Engineer: The target is the anti-sigma factor antagonist from Deferribacter, or possibly one domain of it.

Target sequence: MDILRKEENGIITFKVNSLRIDASVVGELKDVVVKDIVEGAKIILDLNNVEYMDSTSLSVLVFFYKEAKQKGAIFKIVTNNDKVLSIFITTGLIRALEIVKDYDEAVKEILEGS

Starting minibinder: MSGEEFFEKFVEILDKYSDKQFEKMSPLLDFLQENGKERFEKQVEDYKKNKDKYTEEEKELAKELIELTEEKLKDNQ

Predicted complex (target, then binder):
Amino acid sequence: MDILRKEENGIITFKVNSLRIDASVVGELKDVVVKDIVEGAKIILDLNNVEYMDSTSLSVLVFFYKEAKQKGAIFKIVTNNDKVLSIFITTGLIRALEIVKDYDEAVKEILEGS
Amino acid sequence: MSGEEFFEKFVEILDKYSDKQFEKMSPLLDFLQENGKERFEKQVEDYKKNKDKYTEEEKELAKELIELTEEKLKDNQ
Repeated sequence: MDILRKEENGIITFKVNSLRIDASVVGELKDVVVKDIVEGAKIILDLNNVEYMDSTSLSVLVFFYKEAKQKGAIFKIVTNNDKVLSIFITTGLIRALEIVKDYDEAVKEILEGS
Repeated sequence: MSGEEFFEKFVEILDKYSDKQFEKMSPLLDFLQENGKERFEKQVEDYKKNKDKYTEEEKELAKELIELTEEKLKDNQ
């Protein structure tokens, strides 16, 4: 799995450069991202290149949500893919996760909400 | 079943079982994909044919996932 990490303006962004997130790769995704979910962290998970997620990948997103909430960290997901958004709606994750369709808008929300 | 009710039960399952157990039984949530009802029914049939190969805890997880999926499919038609 190709995960690009960058840090700008106190925001850590993980961009997933894979079309699919499934059981074969979720362990790597979890291990890479969780290290930065610390108190006061500002994290964007950019899934704009992702077109497919299964239930195992959703379980990892739930894990990130709970870790961020417990630590008082900001955790936003960026995606504009209609298939992925439909899965979030169907599973109720849309109401729990902070999902933003545009990366620059996600950055703006974090910086203006600080 | 609403999305919010699904989410609450999904989180409860994730809290109760290990990541490895969930990953093993996660095909019982295959309804999330296109042709989800057909995929789910196939996974349930495969599970039932091989039920003796699972631990008691894995069978309990399977029961919870099957019930969750059946409740969700009832509303989505």

Analyst: Every structure and binding effect here is computed rather than measured.

Engineer: What happens when the binder takes F6Y in helix 1, F22L in helix 2 and F31Y in a loop?

Analyst: A large predicted loss. Originally F6 rests against target T91, F22 lies on target S55 and S59, and F31 grazes target T90. Two rings gain polar hydroxyls and the third is removed, and the binder has no reliable placement afterward. No single mutation can be blamed.

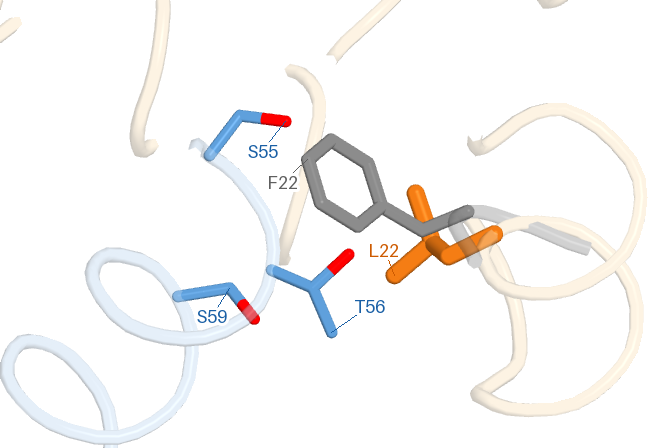
F22L near target S55, T56 and S59, overlaid on the earlier pose, with the old side chain gray, the new one orange and target residues blue. The close-ups each come from a single predicted structure, whose polar contacts are dashed; the text counts only contacts that most of the models share.

Engineer: What about V11S and L14M in helix 1, with S26A in helix 2?

Analyst: That design is far less likely to bind, by the model. V11 skims target V62, L14 covers target S59 and V62, and S26 hydrogen-bonds to target S55 and T56. The mutations alter both nonpolar and polar contacts, and with no dependable pose their effects can't be separated.

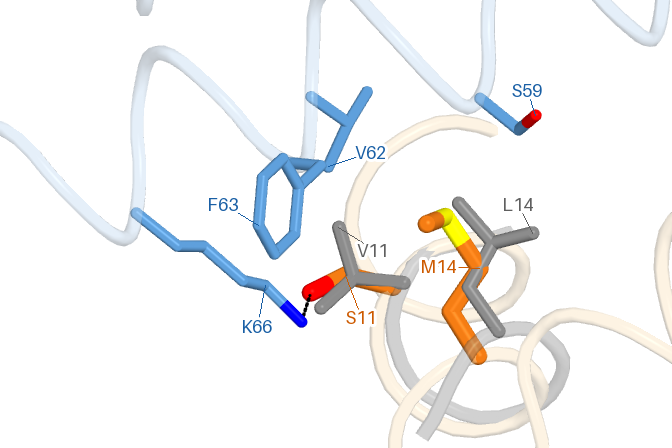
L14M and V11S with target S59, V62, F63 and K66.

Engineer: And E23L and S26A in helix 2, with L32F in the following loop?

Analyst: The modelled interface improves, and this becomes the running best. L23 settles against target T56, which E23 hardly reached. A26 gives up the hydrogen bond to T56 but keeps its backbone bond to target S55. F32 extends leucine's contacts with target S55 and L58 to D54, I87 and T91. Binder D30 also gains a hydrogen bond to the S55 backbone, despite nearing the like-charged D54. Broader nonpolar packing may be the benefit, though this design can't apportion credit.

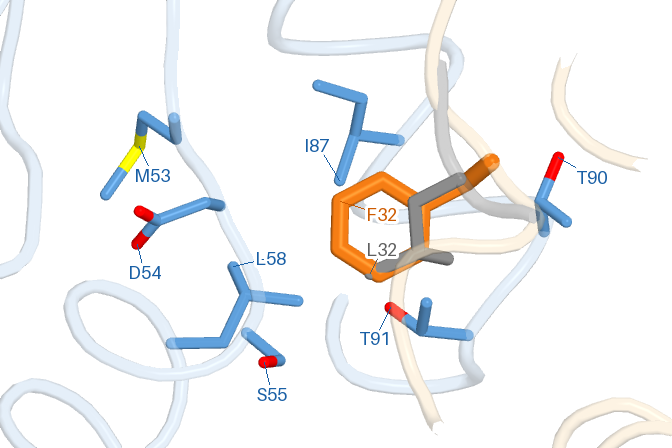
L32F with target D54, S55, L58, I87 and T91.

Engineer: From that design, how does F7N in helix 1 fare?

Analyst: It is predicted to impair binding severely. F7 lies across target G92, L93 and A96. Asparagine still touches the last two and reaches target Y65, but a small polar amide probably covers this nonpolar patch poorly. Binder K72 also loses its hold on target T90.

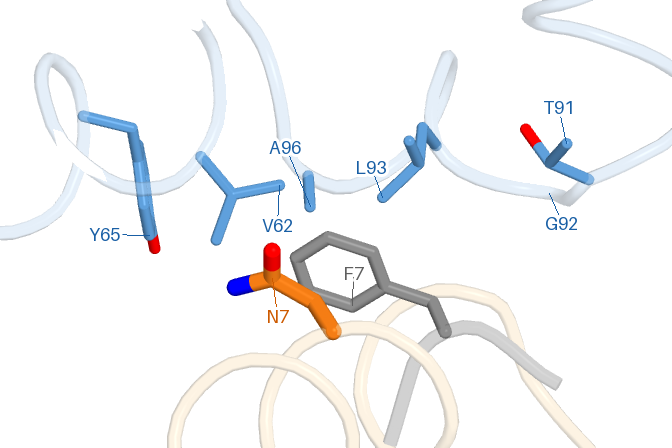
F7N with target Y65, G92, L93 and A96.

Engineer: What does F10L do, one turn along that helix?

Analyst: It brings a large predicted loss. F10 spans target L58, S59, V62 and L93, while leucine makes no lasting contact. Binder L14 and F22 lose some packing too. Being hydrophobic seems insufficient here without the ring's reach.

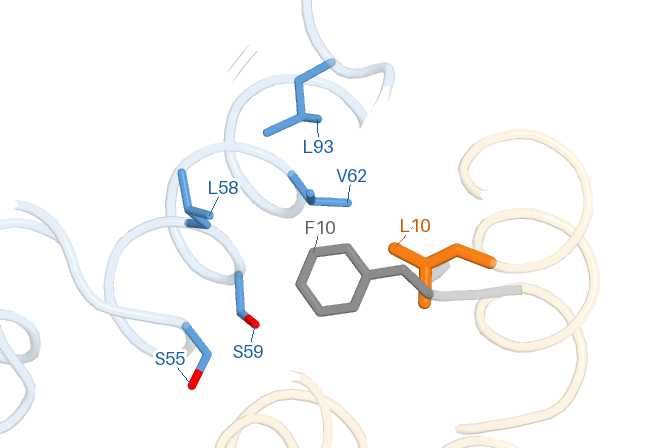
F10L with target L58, S59, V62 and L93.

Engineer: How about F31M in the loop?

Analyst: The modelled interface deteriorates sharply. In the running best, F31 leans on target T90, and with methionine no reliable pose emerges. One contact hardly explains so much, though the rigid ring might also brace the binder's loop.

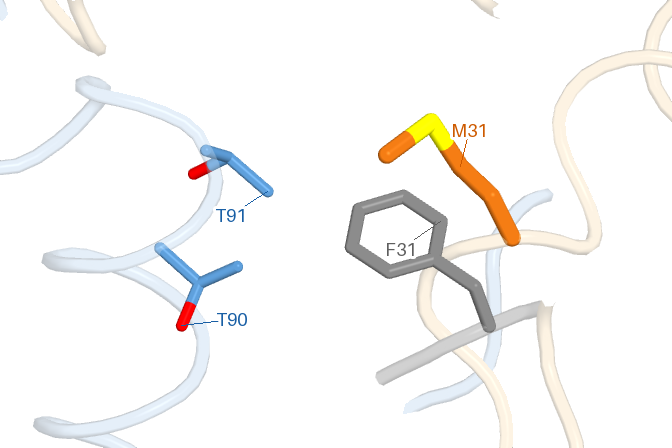
F31M with target T90 and T91.

Engineer: Suppose we combine L23F, F32W and, in helix 4, K72L?

Analyst: Together they are predicted to be harmless, with no clear gain, so the running best stays. F23 keeps target T56 and adds target V26. W32 has none of phenylalanine's steady contacts, and L72 only brushes target T90, losing lysine's hydrogen bond. The new packing might compensate, but the contacts don't really explain the even result.

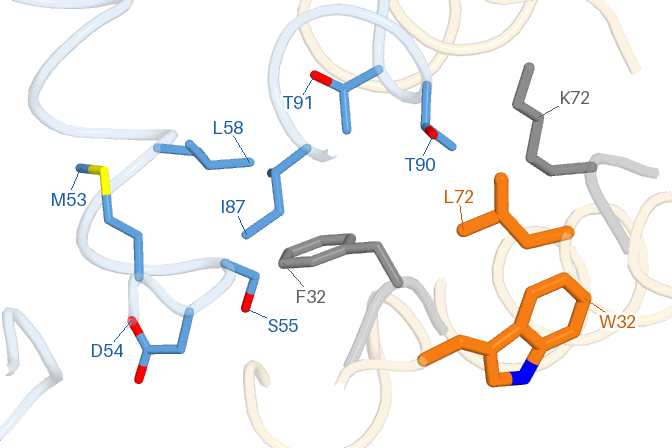
F32W and K72L with target D54, S55, L58, I87, T90 and T91.

Engineer: What about F6L in helix 1?

Analyst: The model makes that design much less likely to bind. F6 packs against target T91, and leucine leaves the binder without a trustworthy placement. The ring may support the binder's own fold as well, since its small footprint says little about the size of the loss.

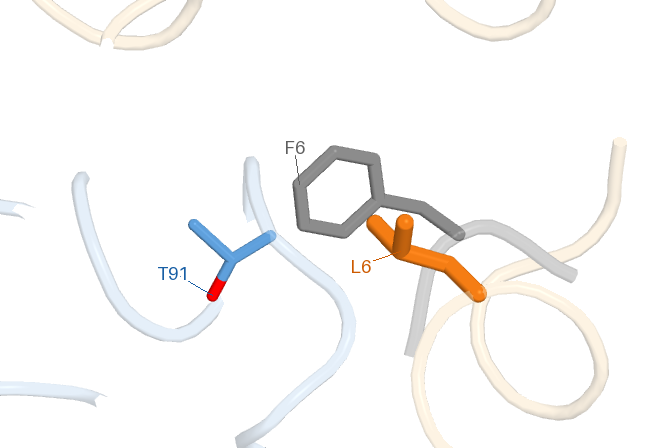
F6L with target T91.

Engineer: And F32L, restoring the starting residue?

Analyst: A predicted loss. Leucine retains target D54, L58 and I87 but lets go of S55 and T91. Binder D30 loses its hydrogen bonds to S55, and binder F31 comes off target T90. This isolates phenylalanine's advantage over leucine, perhaps because it seats the whole loop better.

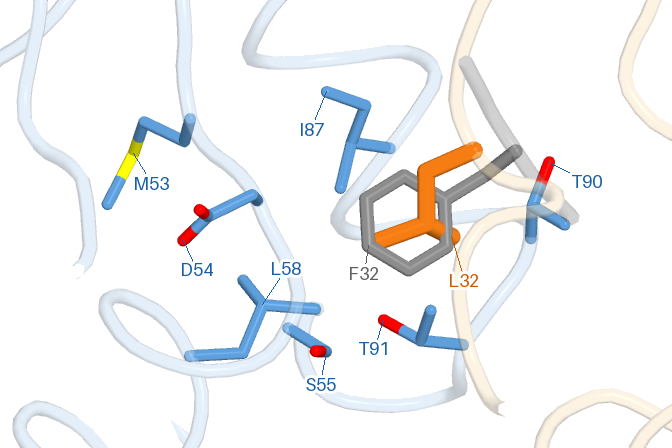
F32L with target D54, S55, L58, I87 and T91.

Engineer: What comes of D19E in helix 2?

Analyst: It is predicted to be helpful and joins the running best. Both acids form a salt bridge with target K30, and the only contact change is binder F22 leaving target T56. Glutamate's extra methylene may let the charges pair more comfortably, though the contacts don't establish that.

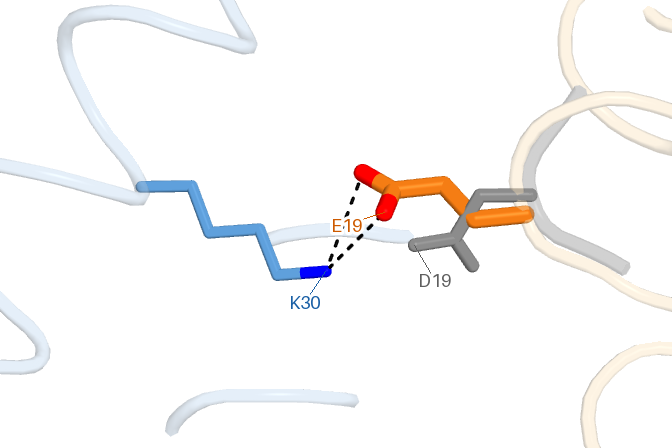
D19E with target K30.

Engineer: Building on that, what about F10M with S2T near the N-terminus and Q43N in helix 3?

Analyst: A large predicted loss follows. Positions 2 and 43 have no stable target contact before or after. M10 keeps only target V62 of the ring's four partners, and binder F22 and L29 leave target S55, although new contacts form elsewhere. F10M is the natural suspect, but it isn't isolated here.

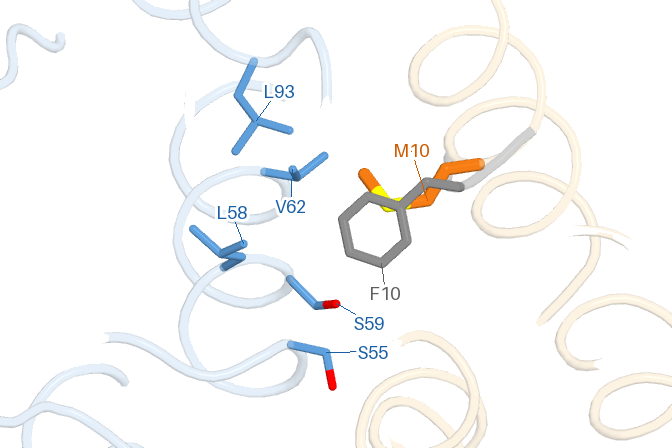
F10M with target L58, S59, V62 and L93.

Engineer: Then what does F10M do alone?

Analyst: It is predicted to be harmful, though less so than the trio. Methionine touches target S59 and V62 but misses L58 and L93. Binder L14 trades target S59 for K66, and F22 and L29 again leave target S55. Like leucine, methionine seems unable to replace the ring's broad face.

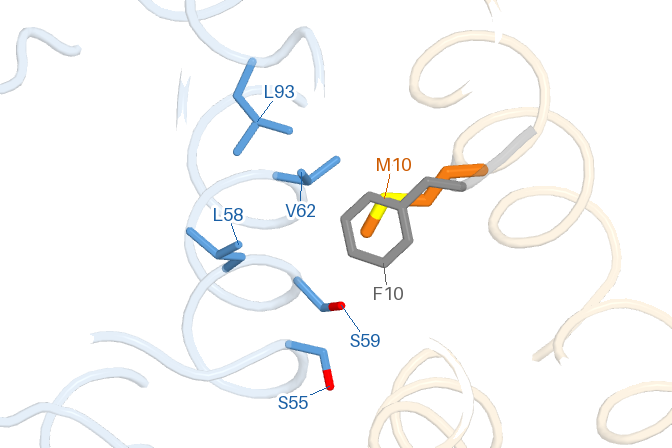
F10M alone with target L58, S59, V62 and L93.

Engineer: How does R39K in helix 3 compare?

Analyst: Predicted binding is essentially unchanged, and it isn't carried forward. Neither side chain holds a steady target contact, and the positive charge is preserved. The salt bridge from binder E4 to target R95 disappears, suggesting that pair is dispensable here.

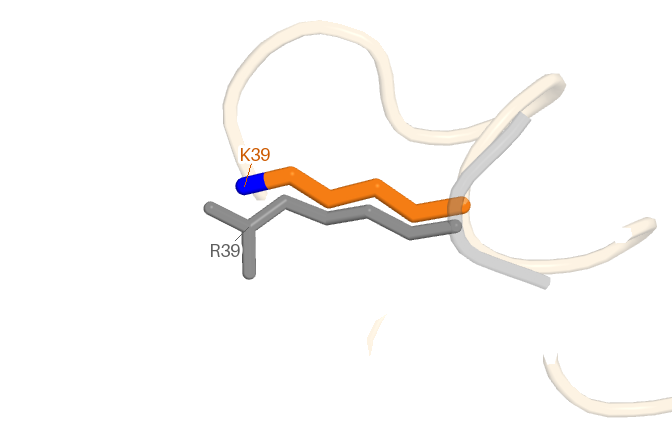
R39K, with no target residue close enough to draw.

Engineer: And R39K together with L14M and the loop mutation S18D?

Analyst: The modelled interface deteriorates. M14 retains leucine's contacts with target S59 and V62, position 18 stays out of steady contact, and K39 hydrogen-bonds to target Y52. However, binder F10 loses target L58, and F22 and L29 lose target S55. Since R39K alone is neutral, suspicion falls on the other two, without distinguishing them.

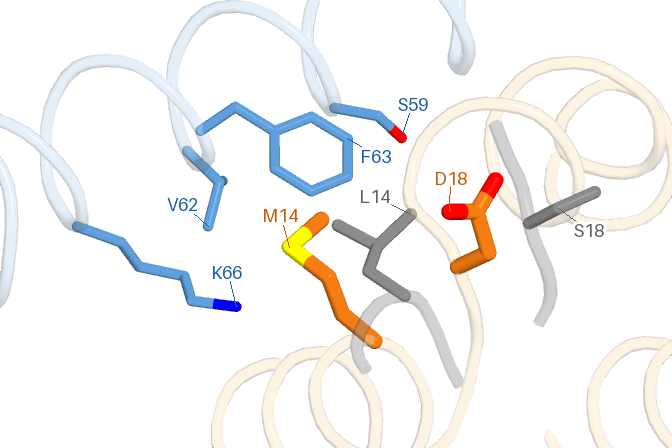
L14M and S18D with target S59, V62, F63 and K66.

Engineer: What if F10M and R39K come with K72R?

Analyst: That combination is predicted to impair binding. M10 again misses target L58 and L93, and K39 merely grazes target Y52. R72 keeps the hydrogen bond to the backbone of target T90 but not the packing. The result resembles F10M alone, so that mutation probably accounts for it.

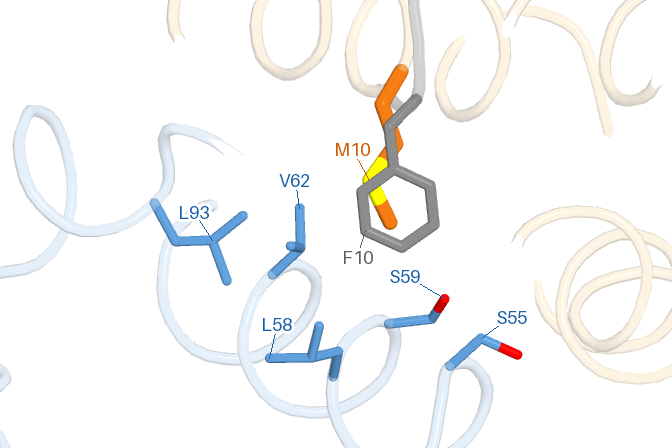
F10M from this combination with target L58, S59, V62 and L93.

Engineer: How do E19D, D30L and F32L fare together?

Analyst: They give a large predicted loss, with no dependable pose. Two of them undo helpful mutations, at target K30 and around target L58. D30L removes an acid near target D54, which could ease repulsion, but leucine's side chain can't hydrogen-bond to target S55. Its own share remains unknown.

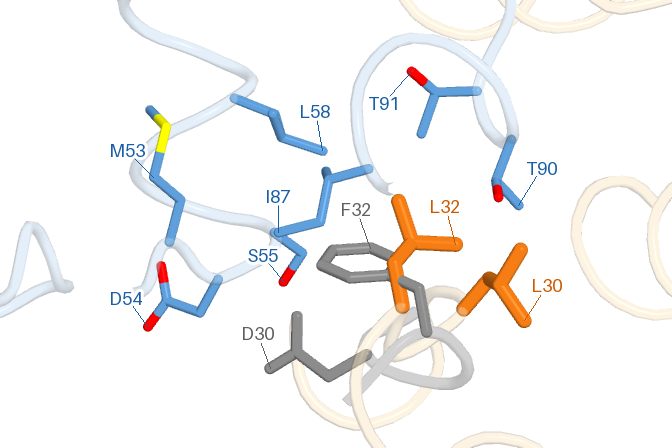
F32L and D30L with target D54, S55, L58, I87 and T91.

Engineer: What about L14F, L29G at helix 2's end, and F31L?

Analyst: Binding becomes far less likely, by the model, and the pose shifts. F14 keeps target S59 but trades V62 for V60. G29, lacking a side chain, scarcely meets target S55, and L31 leaves target T90 to skim S55. Binder F6 and F7 lose contacts around target T91, G92 and A96. Added bulk in one place and lost support in others may reseat the binder.

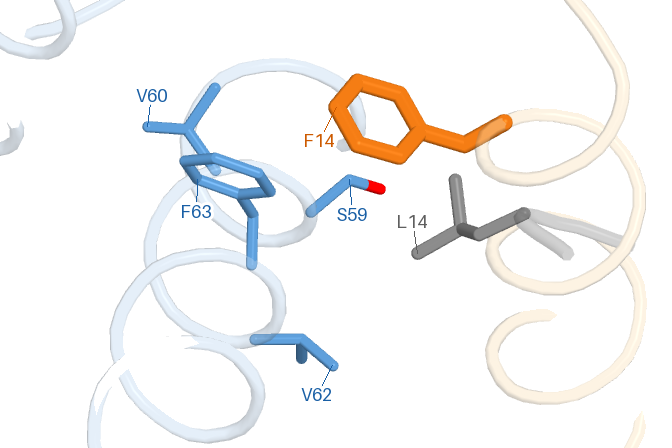
L14F with target S59, V60, V62 and F63.

Engineer: And K72R by itself?

Analyst: It is predicted to be harmless but no improvement, so lysine stays. Arginine preserves the hydrogen bond to the backbone of target T90 while losing the packing, which apparently contributes little.

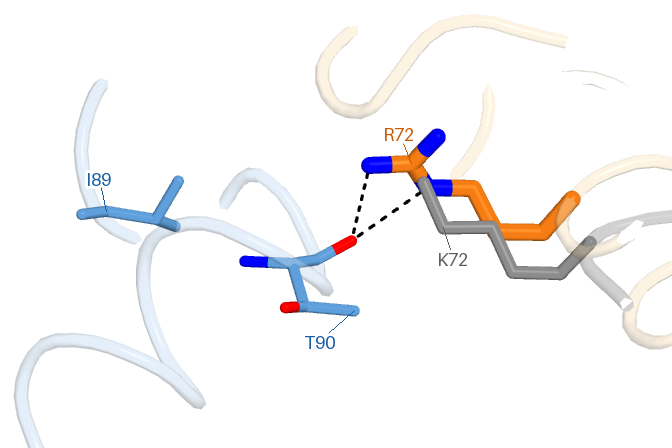
K72R with target I89 and T90.

Engineer: What happens with E4A and F7E in helix 1, plus F31L?

Analyst: The modelled interface deteriorates drastically, leaving no reliable pose. E4A removes the salt bridge to target R95, F7E puts a charge where the ring covered target G92, L93 and A96, and F31L replaces the ring against target T90. Earlier single mutations make positions 7 and 31 the likelier causes.

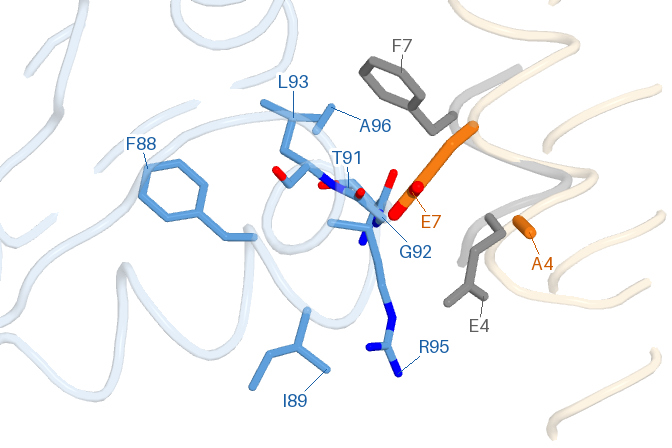
F7E and E4A overlaid on the earlier pose, with target G92, L93, R95 and A96.

Engineer: Which design is best overall?

Analyst: The one carrying D19E, E23L, S26A and L32F. It shows a large predicted gain over the start, with a confidently modelled interface.

Final sequence: MSGEEFFEKFVEILDKYSEKQFLKMAPLLDFFQENGKERFEKQVEDYKKNKDKYTEEEKELAKELIELTEEKLKDNQ

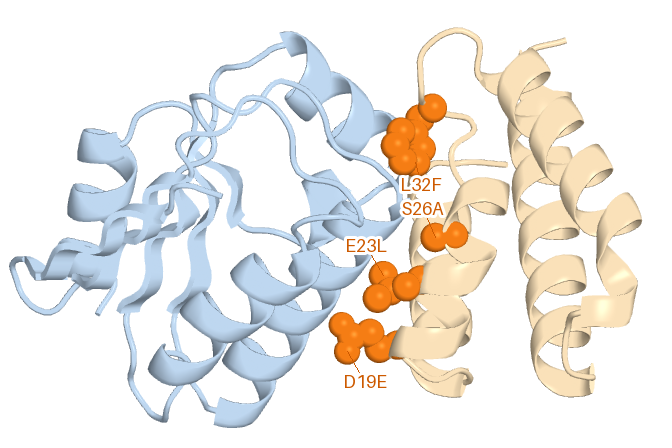
The final complex, with the target pale blue, the binder pale orange and side chains that differ from the start as orange spheres.

Engineer: So what does this target want from a binder?

Analyst: The predictions favor phenylalanines against its two helical stretches. Binder F10 covers target L58, S59, V62 and L93, F7 covers G92, L93 and A96, and F6 and F31 meet T91 and T90. Binder F32 beats leucine around target L58 and I87, although tryptophan is tolerated in one combination.

At the polar edge, they favor glutamate over aspartate at binder position 19, opposite target K30. The best design also has binder L14 on target S59 and V62, L23 on T56, and F22, A26, L29 and D30 around S55, though none is tested alone. Binder positions 39 and 72 accept either lysine or arginine.

Above all, the predictions argue against a polar side chain at binder position 7, or smaller or more flexible replacements for the rings at 6, 10 and 31, even hydrophobic ones.